Substitutions in a nanobody against BolA

The surface this nanobody covers lies where helices meet beta strands on the cell division protein BolA from Alteromonadaceae. The effects described here come from a structural model, so structures and outcomes alike are computed and have not been measured.

Target: MNLDEIKSLLAEAIEHEELTVEHEDNYYLAITIVSPLFEGLRSVKRQQMVYQPLNAMIADGTIHAVKIKAFTAEEWRMHKKLNF

Starting nanobody: QVQLVESGGGLVQAGGSLRLSCAASGNIFRVKTMGWYRQTPGSQRELVATITLFSANYAGNTNYVDSVKGRFTISGDNAKNTVYLQMSSLKPEDTAVYYCNLANLNVRTGITYFYWGQGTQVTVSS

Predicted structure:
Amino acid sequence: MNLDEIKSLLAEAIEHEELTVEHEDNYYLAITIVSPLFEGLRSVKRQQMVYQPLNAMIADGTIHAVKIKAFTAEEWRMHKKLNF
Amino acid sequence: QVQLVESGGGLVQAGGSLRLSCAASGNIFRVKTMGWYRQTPGSQRELVATITLFSANYAGNTNYVDSVKGRFTISGDNAKNTVYLQMSSLKPEDTAVYYCNLANLNVRTGITYFYWGQGTQVTVSS
């Protein structure tokens, strides 16, 4: 699995202020992304927006599970305060 | 363990209609996205339609690829973990193997798991 390729696909597809992509062993892809596009959206819709650019890799079995943390800038600021 | 079973494919003349069904069984979470992808030989699977299901009584948000808008309708029954694709005004270009997909969200862990059915053939003759 090429994490740089995944990060590039996400970066090209989604306006973002922060983006990290990590692989948790061989079980799931961990993604944290901060974007104004998430404003007013429910978590499951945000998840769809994030994994949709990866659909080809999901379809061919390269990605079988993801953990997506999708924040607005305000949510991210609050998240960092609570988890420092 | 999750299993997806598609049904409803077949041969139809252009302009005709088919209705696909996909039933999910096993460890299915309350929040999930189900949908349909299609594939022709030598190509990658491409998205057709998805529906997000939150509860037994909520149909959720739908999404379609532009080429099927106005012709295909996705619907779901969250209580039965089942999704349907009503295909109308079928064209020869719609000929493909149609695969059911499940994005199964564990809200406690935040992890989404992806599952696929075995596929059902749709053939549209000109």

The helical side includes target V44, Q47, Q48, Y51 and I58, while target H64 leads into the strand carrying A65, V66 and K67. Numbering runs sequentially along each chain, without an antibody scheme. Substitutions are always in the binder, and each variant is compared with the parent, the best design so far.

Problem. If we change T to R at position 52, Y to F at 113 and F to Y at 114, do we lose predicted affinity?

Solution. Yes, it falls steeply, and the model cannot place the variant reliably. In the parent, binder T52 hydrogen bonds to target Q48, Y113 rests on target A65, and F114 nestles among target Y51, I58, H64, A65 and V66. A bulky charge or an added hydroxyl could disturb these sites, but the cause is unresolved.

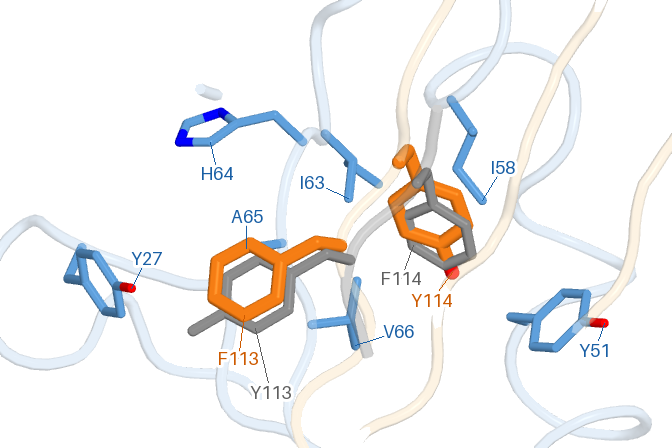
F to Y at 114 and Y to F at 113, with old side chains gray, new ones orange and target residues, including Y51, I58 and A65, blue. Dashes in these pictures mark polar contacts in a single prediction; the description keeps to bonds found in a majority of the models.

Problem. Could you check whether T to L at position 52 with F to D at 54 gives BolA a stronger predicted partner?

Solution. Yes, a stronger one, which becomes the parent. In CDR2, L52 gives up the hydrogen bond to target Q48 but stays against target V44. D54 leaves V44 to form a salt bridge with target R42, and binder N61 gains a hydrogen bond to target K45. Pairing hydrocarbon with valine and acid with arginine plausibly helps, though neither substitution is tested alone.

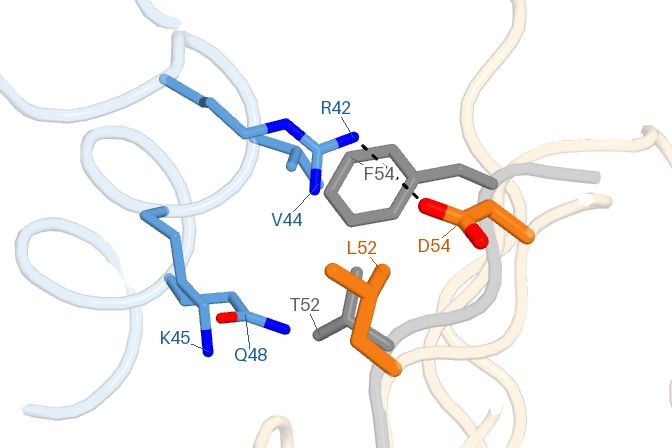
T to L at 52 and F to D at 54, with target R42, V44, K45 and Q48.

Problem. Is the variant with T to M at position 112 and F to N at 114 expected to bind less well than the parent?

Solution. Yes, much weaker binding is predicted. In CDR3, M112 trades a hydrogen bond to target Q47 for packing on target Y51. N114 hydrogen bonds to Y51 and still touches target I58, but no longer packs along the strand. Both backbone bonds to the target survive, which suggests that they cannot sustain the interface by themselves.

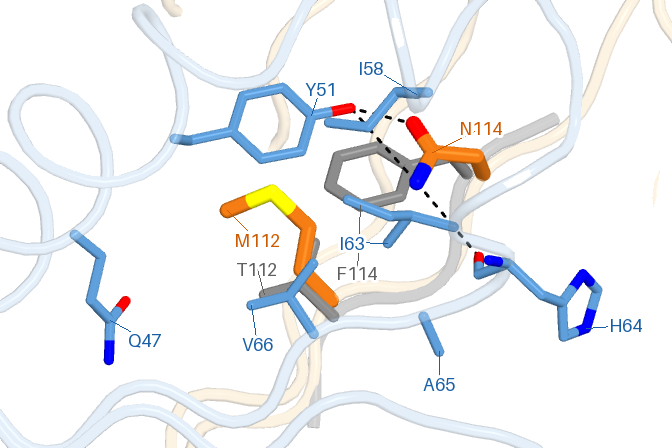
F to N at 114 and T to M at 112, with target Q47, Y51, I58 and V66.

Problem. Is modelled binding enhanced by T to V at position 33 with F to L at 114?

Solution. No, it is greatly diminished. V33 lies against target Q48, where threonine made a hydrogen bond. L114 reaches target Y51 and I58 but loses the packing on H64, A65 and V66, so hydrophobicity without the broad ring may be insufficient.

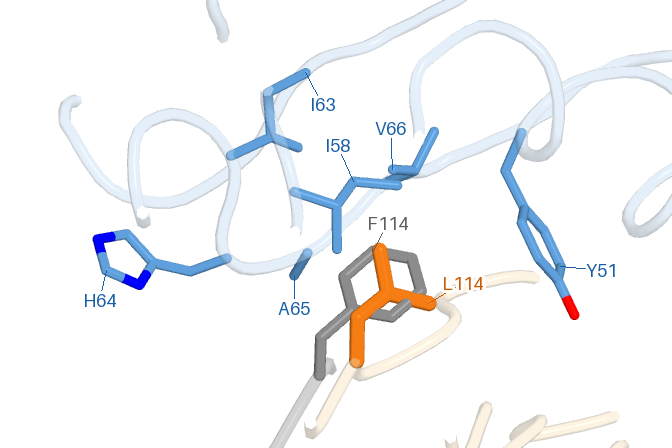
F to L at 114, with target Y51, I58, H64, A65 and V66.

Problem. Would L to H at position 52, G to R at 110 and F to Y at 114 be predicted to mature affinity?

Solution. No, they erode it severely, leaving no trustworthy bound structure. Binder G110 skims target V66, K67 and I68, where arginine might crowd the strand or repel the lysine. The other substitutions add polarity at hydrophobic contacts, so any of them could be responsible.

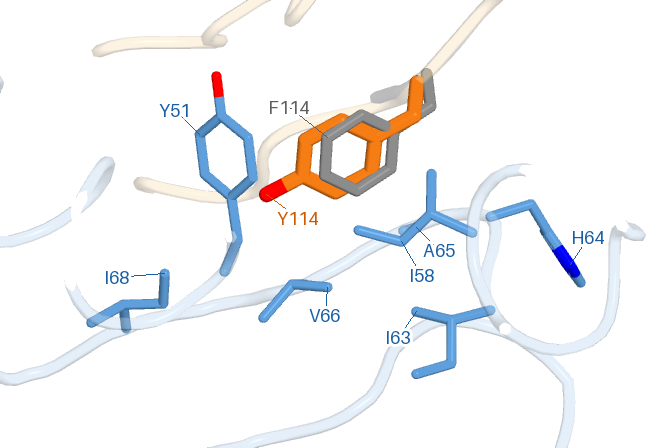
F to Y at 114, with target Y51, I58, V66 and I68.

Problem. I plan to introduce Y to N at position 58. What happens to predicted binding?

Solution. It stays put, and the parent is retained. Neither side chain touches the target consistently. The hydrogen bond from binder N61 to target K45 disappears, apparently at little cost.

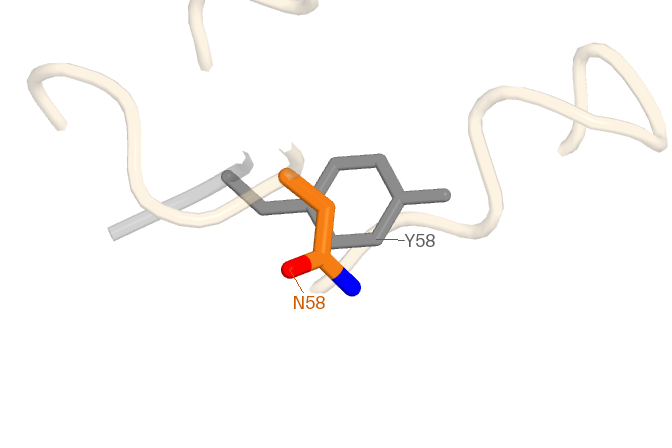
Y to N at 58, with no target residue near enough to draw.

Problem. If we combine Y to N at position 58 with T to V at 112, do we lose modelled affinity?

Solution. No, it is kept, and the parent stands. Binder N58 again makes no lasting contact. V112 exchanges the hydrogen bond to target Q47 for packing on target Y51 and V66, and binder G110 gains a backbone bond to target I68. The gains seem to balance the lost hydroxyl.

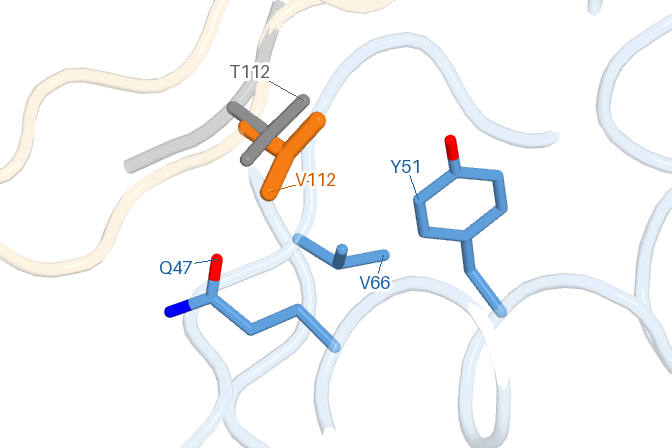
T to V at 112, with target Q47, Y51 and V66.

Problem. Could you check whether T to V at position 109, T to Y at 112 and Y to E at 113 make a stronger predicted partner?

Solution. No, a weaker one. Y112 keeps a hydrogen bond to target Q47 and adds packing on Q47, Y51 and V66, while position 109 still only grazes target K67. E113 loses the firm contact with target A65. That loss or strain from the large Y112 might matter, but the contacts do not settle it.

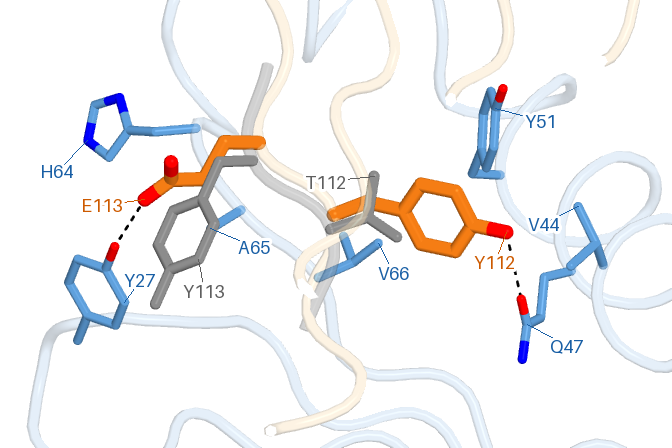
T to Y at 112 and Y to E at 113, with target Q47, Y51, A65 and V66.

Problem. Is the variant with I to Y at position 111 and F to Q at 114 expected to bind less well than the parent?

Solution. Yes, far weaker binding is predicted, with no dependable placement on the target. Binder I111 normally lies against target Y28 and K67, where a ring may fit poorly. Glutamine also puts a polar amide into the largely hydrophobic site of binder F114.

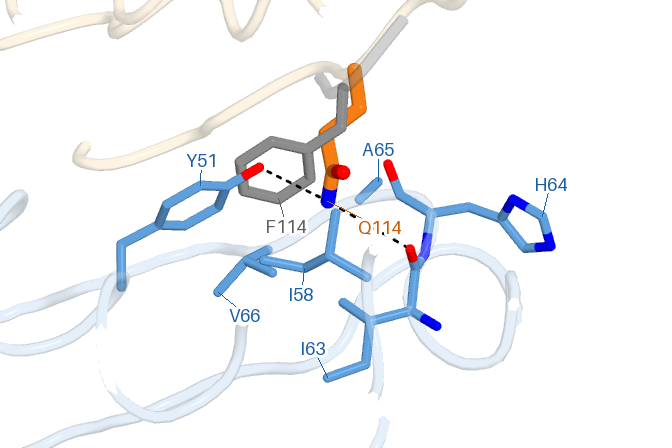
F to Q at 114, with target Y51, I58 and V66.

Problem. Is computed binding enhanced by L to D at position 52, Y to P at 113 and F to L at 114?

Solution. No, it is sharply diminished. D52 abandons target V44 for a hydrogen bond to target Q52, P113 hardly reaches target A65, and L114 misses A65 and V66. Hydrogen bonds to target K45, Q47 and Q48 vanish as new contacts form elsewhere, suggesting that the whole binder shifts.

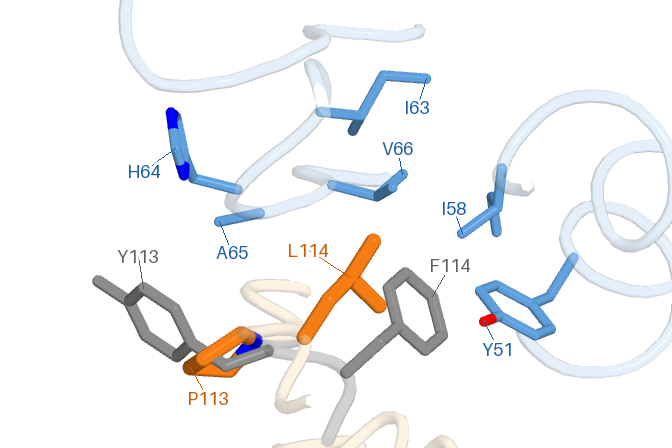
F to L at 114 and Y to P at 113, with target Y51, I58, H64 and A65.

Problem. Would Y to M at position 113 count as affinity-maturing in the model?

Solution. No, predicted affinity stays flat and the parent is unchanged. Methionine rests on target A65 just as tyrosine does, so this small contact appears not to require a ring.

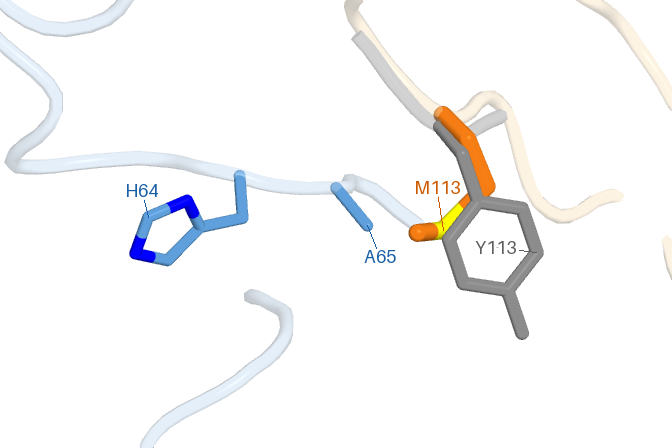
Y to M at 113, with target H64 and A65.

Problem. I plan to introduce R to S at position 30, L to T at 52 and D to F at 54. What happens to predicted binding?

Solution. It decreases. Position 30 has no stable target contact either way, and the other substitutions restore the starting CDR2. T52 regains its hydrogen bond to target Q48 and F54 returns to target V44, but the salt bridge to target R42 goes. This supports the value of binder L52 and D54 as a pair.

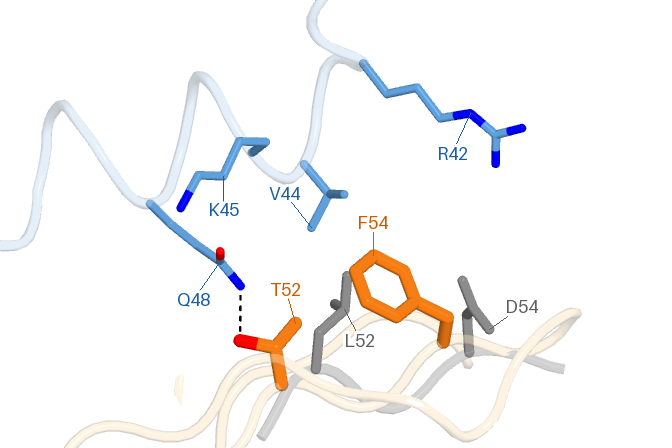
L to T at 52 and D to F at 54, with target R42, V44 and Q48.

Problem. If we change T to I at position 112, do we lose predicted affinity?

Solution. No, we gain it, and this variant is the new parent. I112 drops the hydrogen bond to target Q47 but packs against Q47, Y51 and V66, keeping the backbone bond to V66. Binder T109 also gains a backbone hydrogen bond to target K67. Filling this space with hydrocarbon seems worth more than threonine's polar contact.

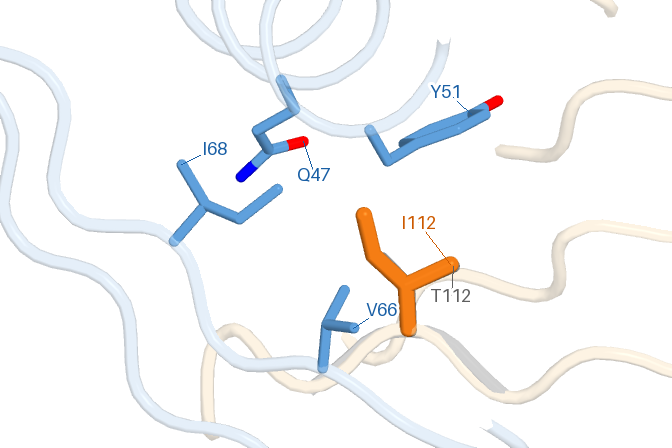
T to I at 112, with target Q47, Y51, V66 and I68.

Problem. Could you check whether L to N at position 105 with F to Y at 114 makes a stronger modelled partner?

Solution. No, a much weaker one. N105 forms a hydrogen bond to target Q47, which leucine only brushes. Y114 loses the packing on target Y51, and the hydrogen bonds from binder T109 to target K67 and from binder W116 to the backbone of target I58 break. The added hydroxyl may displace the ring, although N105 could share the blame.

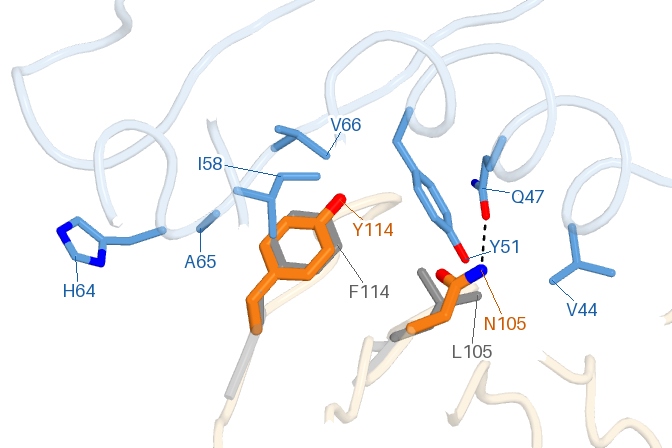
F to Y at 114 and L to N at 105, with target Q47, Y51 and I58.

Problem. Is the variant with I to V at position 112 expected to bind less well than the parent?

Solution. Yes, weaker binding is predicted. Valine touches the same target residues, Q47, Y51 and V66, but with one carbon fewer it probably fills the space less well. Binder T109 loses its bond to target K67 as G110 gains one to target I68. The result agrees with valine's earlier tie with threonine.

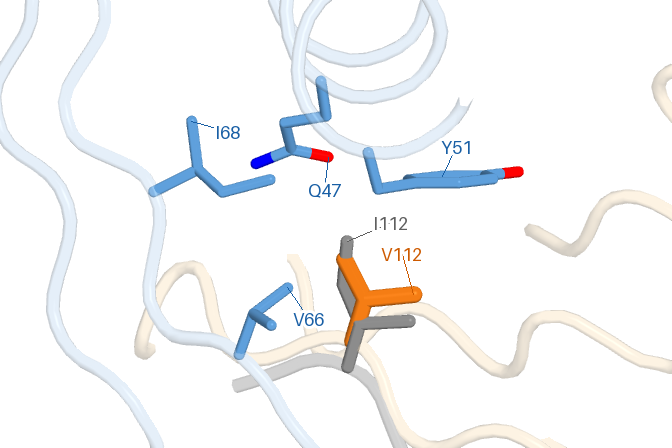
I to V at 112, with target Q47, Y51, V66 and I68.

Problem. Is predicted binding enhanced by T to V at position 33, V to L at 107 and I to M at 112?

Solution. Yes, it is enhanced, and all three pass into the parent. V33 packs on target Q48, which now hydrogen bonds to binder T50 instead. M112 keeps isoleucine's contacts, L107 makes no consistent contact, and binder V31 and L105 settle against target V44. Closer packing may explain the gain, but no single substitution can claim it. Since V33 and M112 are accommodated here, their earlier setbacks probably stem from the accompanying loss of F114.

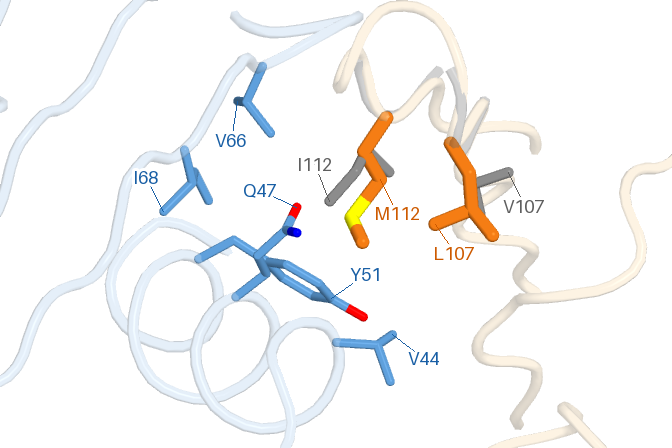
I to M at 112 and V to L at 107, with target V44, Q47, Y51 and V66.

Problem. Would T to D at position 50, D to K at 54 and A to W at 103 be expected to mature affinity?

Solution. No, predicted affinity erodes heavily, and the model finds no convincing complex. D50 alters the partner of target Q48, K54 puts a like charge by target R42, and W103 adds great bulk where alanine meets target Y51. Each is a plausible cause.

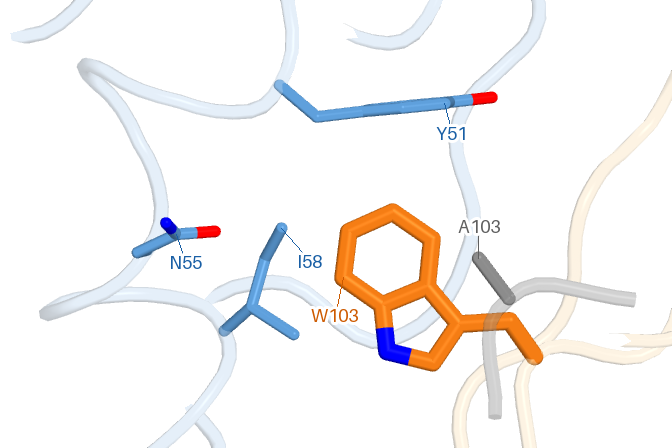
A to W at 103, with target Y51, N55 and I58.

Problem. I plan to introduce V to L at position 33 and Y to D at 113. What happens to modelled binding?

Solution. It stays put, so neither is kept. L33 extends beyond target Q48 to V44 and Y51, while D113 only grazes target H64 and A65, and binder L105 loses target Q47. Gains and losses may cancel, or both positions may simply be tolerant.

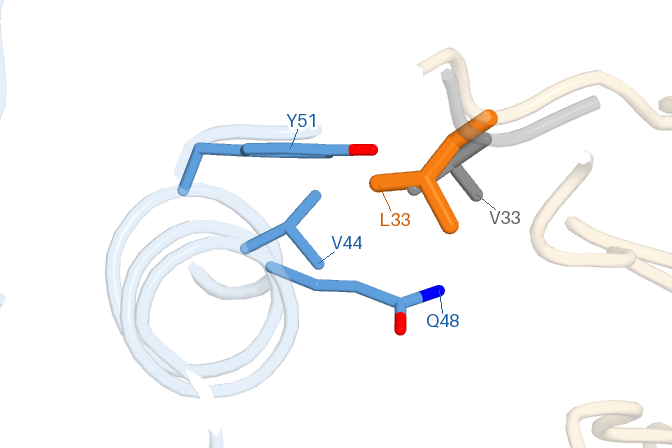
V to L at 33, with target V44, Q48 and Y51.

The best design overall carries T to V at position 33, T to L at 52, F to D at 54, V to L at 107 and T to M at 112. Its modelled interface is confident, and it is predicted to be far better than the start.

Final nanobody: QVQLVESGGGLVQAGGSLRLSCAASGNIFRVKVMGWYRQTPGSQRELVATILLDSANYAGNTNYVDSVKGRFTISGDNAKNTVYLQMSSLKPEDTAVYYCNLANLNLRTGIMYFYWGQGTQVTVSS

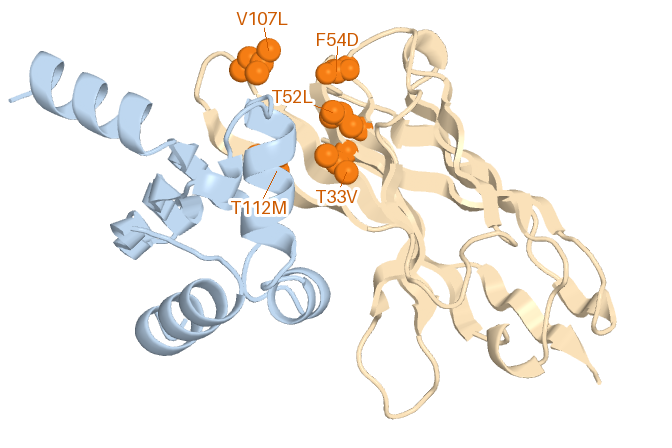
The whole final complex, with the target pale blue, the binder pale orange and side chains that differ from the start as orange spheres.

The predictions favor a CDR3 that pairs its backbone with target H64 and V66 while packing hydrophobic side chains against the neighboring helical surface. They favor phenylalanine at binder position 114, beside target Y51 and I58: every variant replacing it fares far worse, though each also carries other substitutions. At binder 112, isoleucine outdoes threonine and valine, and methionine serves in the best design. Binder I111 and W116 flank this core, on target Y28 and I58 respectively.

Around target V44 and Q48, the predictions favor aliphatic residues at binder 33 and 52, with T50 supplying a hydrogen bond and an acid at 54 facing target R42. Binder positions 58 and 113 allow some latitude. Proline at 113, bulk at 103 or 110, and charge at 52 appear only in much poorer combinations and are best avoided, as are a positive charge at 54 and, above all, any replacement of F114.